The target is an Arm DNA-binding domain-containing protein from Alistipes.

Target sequence: MKRTTFSVVFFCKKTKLTKKGTAPIYARITTSGRSTEIYTQCRIEPEHWNQRLERCMLRDPVSTQINGILATYRTNILAAYG

Starting antibody Fv, numbered sequentially along each chain: VH: EVKLHQSGAELVNPGASVKISCKAPGYTITSSAIEWVKQRPGHGLEWIGEIYARYDYINYNEKFKDKATFTADTSSNTAYMQLSSLTSDDSAVYYCAKSLLRYWGQGTTVTVSS VL: DIELTQSPSSMYASLGERVTITCKASQDVEDDLNWFQQKPGKSPKTLIYHTDQLKDGVPSRFSGSGSGQDYSLIISSLEFEDMGIYYCLQESKTPKTFGGGTKLELK

This is the structural model for those sequences.
Amino acid sequence: MKRTTFSVVFFCKKTKLTKKGTAPIYARITTSGRSTEIYTQCRIEPEHWNQRLERCMLRDPVSTQINGILATYRTNILAAYG
Amino acid sequence: EVKLHQSGAELVNPGASVKISCKAPGYTITSSAIEWVKQRPGHGLEWIGEIYARYDYINYNEKFKDKATFTADTSSNTAYMQLSSLTSDDSAVYYCAKSLLRYWGQGTTVTVSS
Amino acid sequence: DIELTQSPSSMYASLGERVTITCKASQDVEDDLNWFQQKPGKSPKTLIYHTDQLKDGVPSRFSGSGSGQDYSLIISSLEFEDMGIYYCLQESKTPKTFGGGTKLELK
């Protein structure tokens, strides 16, 4: 009877925006209606985050590295819950 | 609508340089990616390049790498583009923009006399 | 450099008509295609980013679609304020490049 729904969503938590103009990126993992949030240790300016694509849209080396880190988180989360 | 504020129109001689400023009230211009765009009749819009001062990143369109120089001044919260060795081909309206081209300045007209 | 070809270069349309403007890229731009409107004497105004994401404050009669090399801007019911020049822009490859523009005039 273990029909689990599973999702992972990365988001920029704008309620934690600081004076430096950045907000933290979290991964929200939802299984069977329960959610857990993991801080990815990445921060970006919310204006550069695309929530539908779940990535930073800038192409500088730091933003590229952030998107790589998020991709690694997704892979690891899927392996742990899959 | 929020707009970036650019310095005023320039009338200059061939061979001179000009420096265009770009700033925004209420925003930290040096913490945003700033892009510069050229517009003239017959040539449409041309992307000159971008600066992201937070990470010391500058990327020029190769066409403009010997023409344009970007700087940013944190103390004045102002981005700059300098155009050097001006010719008549440099006569244009120049825009700054931020947030992946979502907010634009009013434009700065540069006219190079003949 | 990626070349963007807009069609038509100019057109006339009546109020209430559905208007479609196309942008064809010389290579795949991976949905990194934006649309701008510019009125005489004014700076460009962003309408749509990343193919089909409407910028906040832009009327819902504007929409975008496409993939790969072929993209479209659609105005579902033309209004008087929609007259102007429309540009596409690709952000997929450096340098970013604009289309040549489409002038939209009232019939």
């Amino acid at each position: 009877m273990k029909r689990t729904t599973f999702s992972v969503v990365f988001f920029c938590k704008k309620t934690k925006l600081t004076k430096k103009g950045t907000a933290p990126i979290y991964a929200r993992i939802t299984t069977s209606g329960r959610s857990t949030e993991i801080y990815t240790q990445c921060r970006i300016e919310p204006e550069h985050w695309n929530q539908r694509l779940e990535r930073c849209m800038l192409r500088d080396p730091v933003s590229t590295q952030i998107n790589g880190i998020l991709a690694t988180y997704r892979t690891n989360i899927l392996a742990a819950y899959g | 609508e929020v707009k970036l504020h650019q310095s005023g129109a320039e009338l200059v001689n061939p061979g001179a340089s000009v420096k265009i400023s770009c700033k925004a009230p209420g925003y930290t211009i040096t913490s945003s990616a700033i892009e510069w765009v050229k517009q003239r009749p017959g040539h449409g819009l041309e992307w000159i390049g971008e600066i992201y001062a937070r990470y010391d990143y500058i990327n020029y369109n190769e066409k403009f790498k010997d023409k344009a120089t970007f700087t940013a001044d944190t103390s004045s919260n102002t981005a700059y583009m300098q155009l050097s060795s001006l010719t008549s081909d440099d006569s244009a309206v120049y825009y700054c923009a931020k947030s992946l081209l979502r907010y634009w300045g009013q434009g700065t007209t540069v006219t190079v006399s003949s | 450099d990626i070349e963007l070809t807009q069609s038509p270069s100019s057109m006339y349309a009546s109020l209430g008509e559905r208007v479609t403007i196309t942008c064809k890229a010389s290579q795949d731009v991976e949905d990194d295609l934006n649309w701008f409107q510019q009125k005489p004497g004014k700076s460009p105004k962003t309408l749509i980013y990343h193919t089909d994401q409407l910028k906040d404050g832009v009327p819902s009669r504007f929409s975008g679609s496409g993939s790969g090399q072929d993209y479209s801007l659609i105005i579902s019911s033309l209004e008087f304020e929609d007259m102007g020049i429309y540009y596409c822009l690709q952000e997929s490859k450096t340098p970013k490049t604009f289309g040549g523009g489409t002038k939209l005039e009232l019939k």

All structures and binding outcomes here are computed predictions, not measurements.

## Variant 1

VH Tyr55Ser + VL Thr94Leu is predicted to boost binding. VH Tyr55, in CDR-H2, lay against the target's Val62, whereas the smaller serine hydrogen-bonds to Asp60. In CDR-L3, VL Leu94 rests against target Arg59, which threonine did not steadily reach. The pose also shifts: VH Ser32 trades target Glu47 for His48, and VH Tyr52 trades its bond to Glu45 for one to the Arg59 backbone. Either mutation could be responsible, and both pass into the new parent.

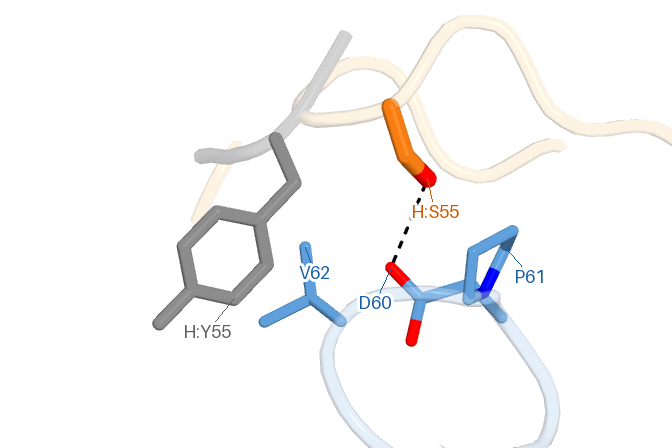
VH Tyr55Ser near Asp60, Pro61 and Val62, with the old side chain gray, the new one orange and target residues blue. Here and below, any dashes link polar atoms that lie close in one sampled model; the text goes by what most predictions agree on, which may be fewer bonds.

## Variant 2

With VH Lys98Gly + VL Thr51Asn + VL Leu94Phe, predicted binding is weaker. Glycine removes the salt bridge from VH Lys98, in CDR-H3, to target Glu47. VL Asn51 only grazes target Arg52, as threonine did, and VL Phe94 keeps the contact with Arg59. The lost charge pair is a plausible cause, though it is not tested alone. The parent stays.

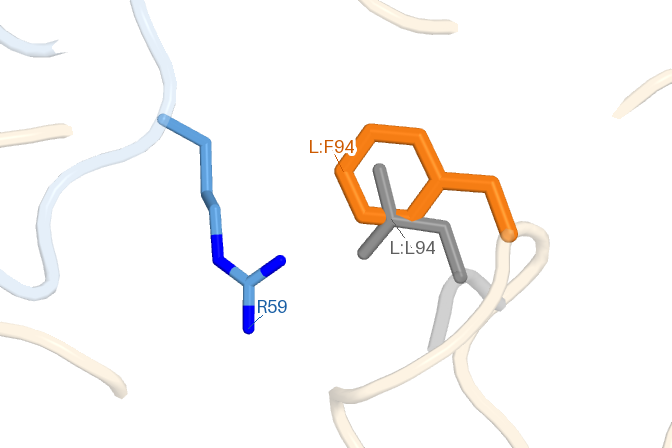
VL Leu94Phe beside target Arg59.

## Variant 3

VH Arg54Gly + VH Leu101Glu + VL Ser92Asp is predicted to be very damaging, and yields no reliable model of the complex. In the parent, VH Arg54 forms a salt bridge with target Asp60, leans on Val62 and hydrogen-bonds to Ser63. A glycine has no side chain to do any of this. VH Leu101 had no steady contact and VL Ser92 bonded to target Arg59 through its backbone, but the new acids may share the blame.

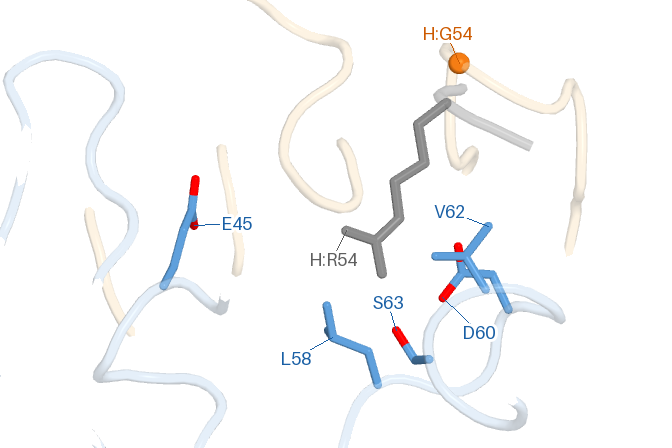
VH Arg54Gly with target Asp60, Val62 and Ser63.

## Variant 4

Predicted affinity is lower for VH Glu50Asn + VH Leu100Met. VH Leu100 sits against the target's His48 and Leu58, while methionine meets Met57 instead, so the branched leucine may suit this spot better. VH position 50 loses only a glancing contact with target Arg59. Farther away, VL Glu30 and VL Asp31 lose salt bridges to target Arg55 and Arg52.

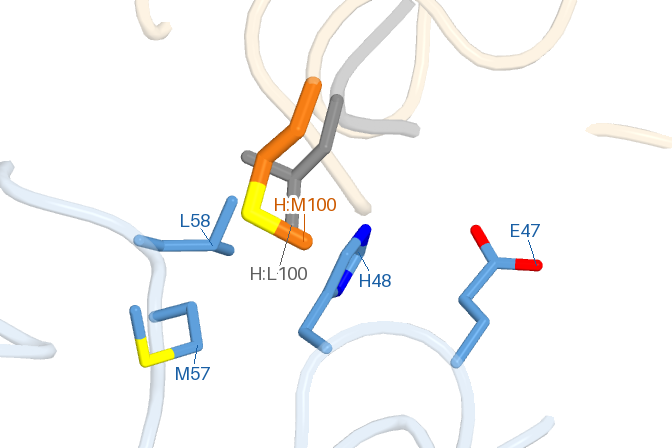
VH Leu100Met near target His48, Met57 and Leu58.

## Variant 5

VH Arg54Lys + VL Gln53Lys is expected to be a weaker binder. VH Lys54 keeps the positive charge yet makes no steady contact, and neighboring VH Ser55 lets go of target Asp60. VL position 53 is out of steady contact before and after. This suggests that arginine's broad guanidinium group, able to donate hydrogen bonds in several directions, matters beyond its charge.

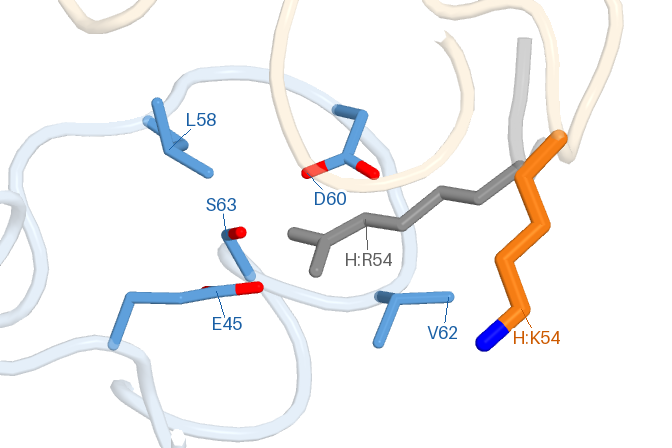
VH Arg54Lys with target Asp60, Val62 and Ser63.

## Variant 6

VH Ser32Arg + VH Tyr52Trp + VH Leu100Gln sharply diminishes predicted binding, leaving no trustworthy pose. All three sites touch the target in the parent. VH Ser32 bonds to His48, VH Tyr52 lies along Leu58, Arg59 and Asp60, and VH Leu100 covers His48 and Leu58. Extra bulk at the first two and polarity at the third could each disrupt the fit.

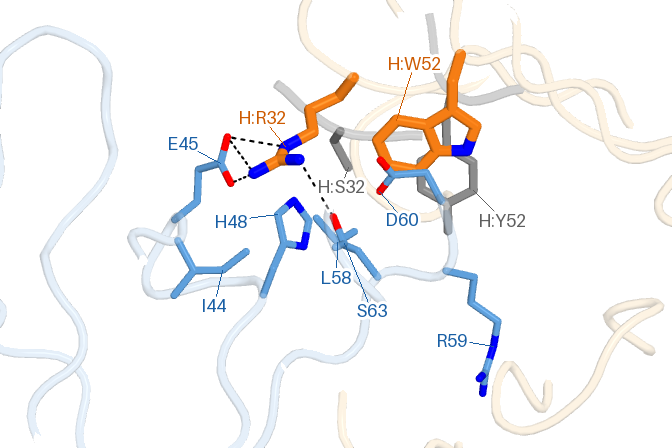
VH Tyr52Trp and VH Ser32Arg around target His48, Leu58, Arg59 and Asp60.

## Variant 7

VH Ser31Lys + VH Glu50Trp + VL Leu94Asp is predicted to be tolerated, with about the same affinity. VH Lys31 reaches the target's Lys19 backbone and Lys20, VH Trp50 spreads over Leu58 to Asp60, and VL Asp94 swaps nonpolar contact with Arg59 for a salt bridge. However, the pose moves, separating VH Tyr52 from target Arg59 and costing VH Ser32 its bond to His48. Gains and losses seem to cancel, and the parent is kept.

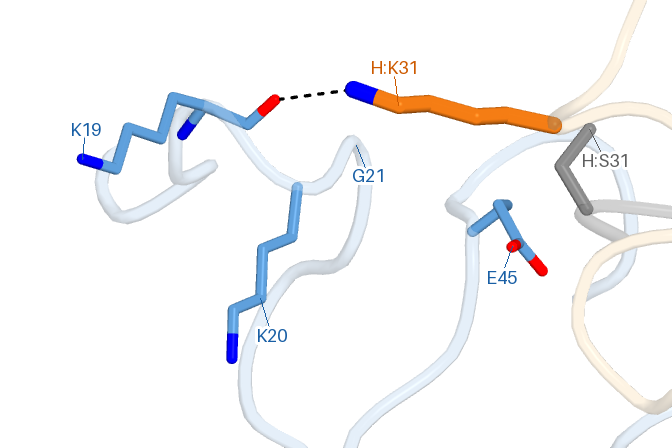
VH Ser31Lys near target Lys19, Lys20 and Glu45.

## Variant 8

Predicted binding is much weaker with VH Arg54Lys + VH Ser55Thr + VH Ser99Leu. VH Lys54 again finds no steady partner, and VH Thr55 merely brushes target Asp60, to which serine was bonded. VH Leu99 touches target Glu47 but cannot supply serine's hydrogen bond. Losing polar partners for both acidic residues may explain the size of the drop.

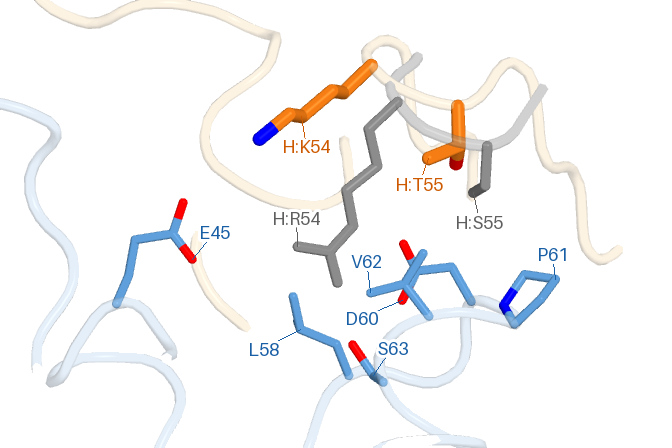
VH Arg54Lys and VH Ser55Thr beside target Asp60, Pro61, Val62 and Ser63.

## Variant 9

VH Tyr57Trp + VL His50Tyr + VL Gln53Ala lowers predicted affinity. VH Trp57 covers target Arg59 to Pro61 just as tyrosine did, VL Tyr50 keeps Asn50 and adds Met57, and VL position 53 remains uninvolved. These local contacts do not explain the decline. Elsewhere, though, VH Ser32 loses target His48 and VL Glu30 loses Arg55.

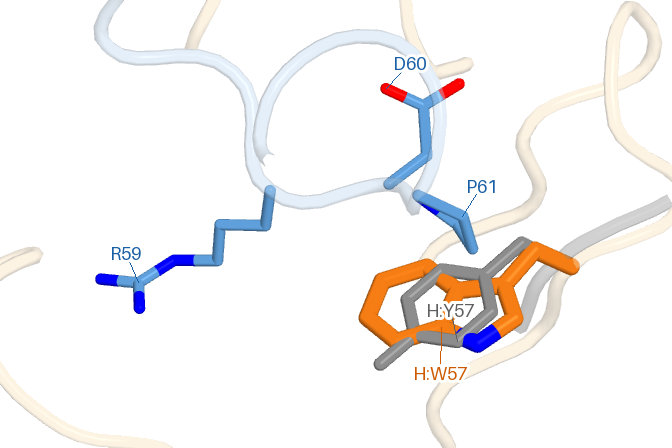
VH Tyr57Trp against target Arg59, Asp60 and Pro61.

## Variant 10

VH Ser32Asn + VH Tyr52Lys + VH Tyr57Gly is expected to be a far weaker binder, and cannot be placed on the target with confidence. Both CDR-H2 rings that lined the target's Leu58 to Pro61 stretch are gone, and the serine bonded to His48 is replaced too. A flexible lysine and a glycine probably cannot stand in for those flat surfaces.

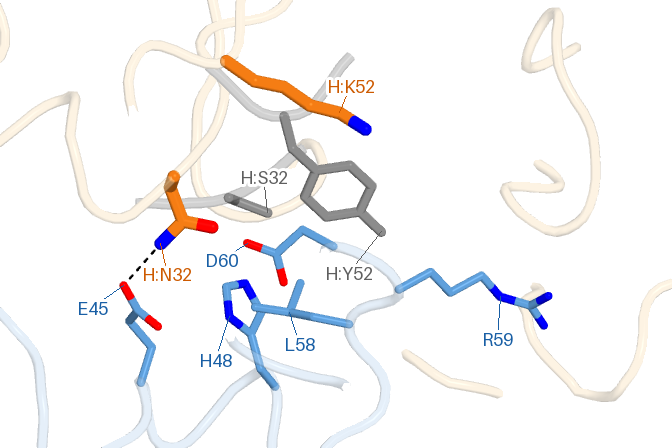
VH Tyr52Lys and VH Ser32Asn near target His48, Leu58, Arg59 and Asp60.

## Variant 11

For VH Ser31Tyr + VH Ser32Pro + VH Arg54Tyr, predicted binding is weaker. VH Tyr31 turns a faint contact with target Glu45 into a hydrogen bond. VH Pro32 nestles against target His48 and Leu58 but gives up serine's bond, and VH Tyr54 retains none of arginine's contacts. The gain in CDR-H1 apparently does not cover those losses.

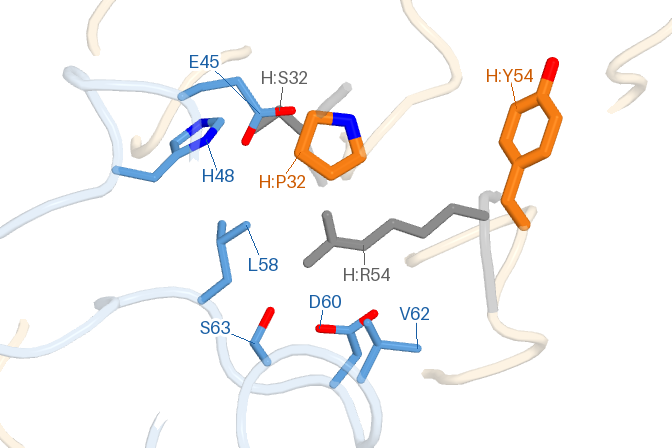
VH Ser32Pro and VH Arg54Tyr with target His48, Leu58, Asp60, Val62 and Ser63.

## Variant 12

VH Tyr52Phe + VH Arg54Glu + VL Leu94Phe is predicted to be severely damaging, and no dependable pose emerges. VH Phe52 lacks the hydroxyl that can bond to the target's Arg59 backbone, while VH Glu54 would put a negative charge beside Asp60. VL Phe94 preserved its contact in variant 2, so the VH mutations are the likelier culprits.

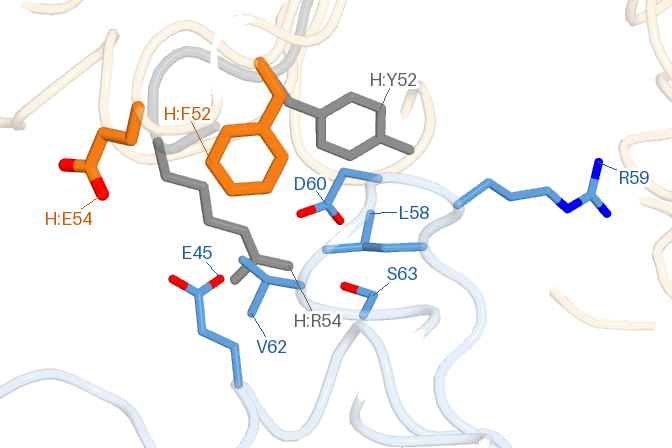
VH Tyr52Phe and VH Arg54Glu near target Leu58, Arg59, Asp60 and Ser63.

## Variant 13

Predicted affinity is higher with VH Ser31Arg + VH Ser32Thr + VH Ser99Asn. Where serine only skimmed the target, VH Arg31 reaches the backbone of Lys19 and Lys20. VH Thr32 preserves the hydrogen bond to target His48, and VH Asn99 switches from Glu47 to His48. VH Tyr27 picks up target Glu47, and VH Arg54 gains a salt bridge to Glu45. This wider polar network may be what helps, and the three mutations carry forward together.

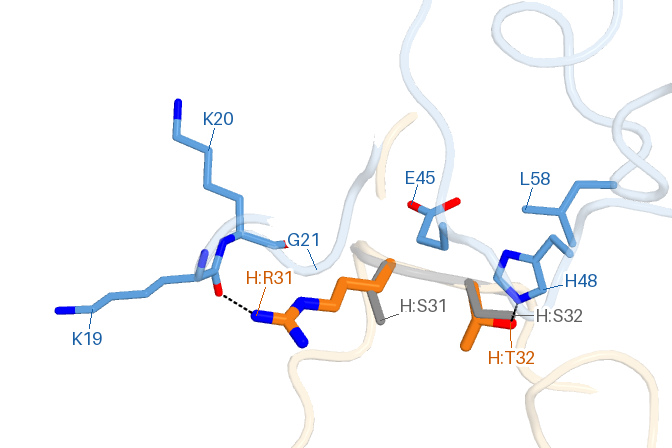
VH Ser31Arg and VH Ser32Thr with target Lys19, Lys20, Glu45 and His48.

## Variant 14

VL Asp31Phe + VL Thr51Asp is predicted to be advantageous. VL Phe31, in CDR-L1, gives up a salt bridge to target Arg52, but lies against Arg52 and Leu53 and bonds to Asn50 through its backbone. An aromatic face may suit this patch better than a charge. VL Asp51 makes no steady contact, although it could help indirectly. Target Glu45 now pairs with VH Tyr27 and VH Arg31 instead of VH Arg54. This variant becomes the parent.

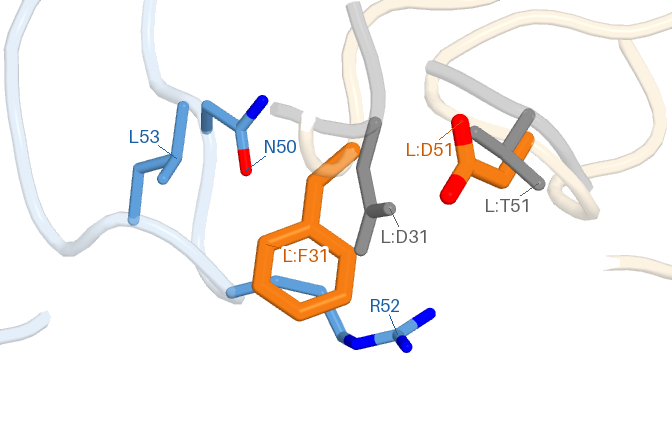
VL Asp31Phe and VL Thr51Asp near target Asn50, Arg52 and Leu53.

## Variant 15

With VH Tyr52Leu + VL Ser92Arg, predicted binding is far weaker. VH Leu52 touches only target Asp60, abandoning Leu58 and Arg59, and VH Tyr27 and VH Arg31 lose Glu45. VL Arg92 keeps its backbone bond to target Arg59, which points to the missing tyrosine, though placing like charges together could also hurt.

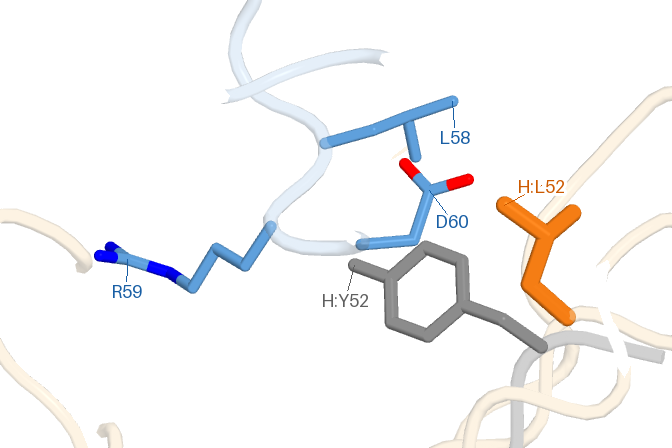
VH Tyr52Leu beside target Leu58, Arg59 and Asp60.

## What the target wants

The best design is variant 14, with a confidently modelled interface and much stronger predicted binding than the start. It carries VH Ser31Arg + Ser32Thr + Tyr55Ser + Ser99Asn and VL Asp31Phe + Thr51Asp + Thr94Leu.

Final sequence: VH: EVKLHQSGAELVNPGASVKISCKAPGYTITRTAIEWVKQRPGHGLEWIGEIYARSDYINYNEKFKDKATFTADTSSNTAYMQLSSLTSDDSAVYYCAKNLLRYWGQGTTVTVSS VL: DIELTQSPSSMYASLGERVTITCKASQDVEFDLNWFQQKPGKSPKTLIYHDDQLKDGVPSRFSGSGSGQDYSLIISSLEFEDMGIYYCLQESKLPKTFGGGTKLELK

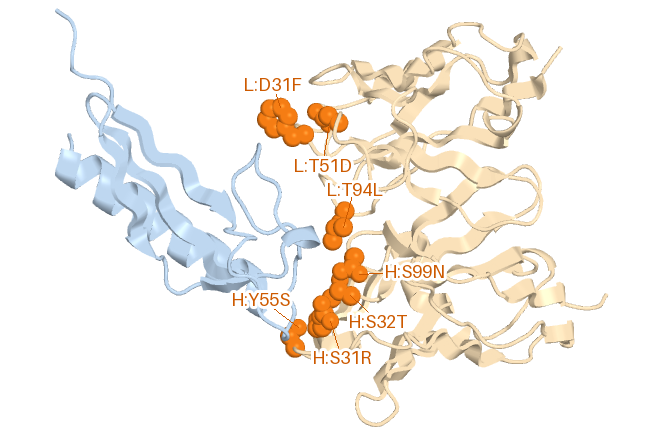
The final complex, with the target pale blue, the binder pale orange and mutated side chains as orange spheres.

The predictions favor a close fit to the target's Leu58 to Ser63 stretch. That means tyrosine at VH 52 and 57, arginine at VH 54 and a small hydroxyl side chain at VH 55. On the light chain, VL Leu94 and the backbones of VL 91 and 92 hold target Arg59.

Around the target's Glu45, Glu47 and His48, they favor hydrogen-bonding partners: arginine at VH 31, serine or threonine at VH 32 and asparagine at VH 99, with leucine at VH 100 as a nonpolar neighbor. Target Arg52 and Leu53 accommodate an aromatic ring at VL 31, while VL Asp52 supplies a salt bridge to Arg52.

Above all, the predictions argue against replacing VH Tyr52 or VH Arg54. Every variant that does so fares worse, even with phenylalanine or lysine as close substitutes, although each also carries other mutations. Added bulk and new contacts bring no predicted benefit here when they come at the cost of the bonds to the target's His48, Arg59 or Asp60.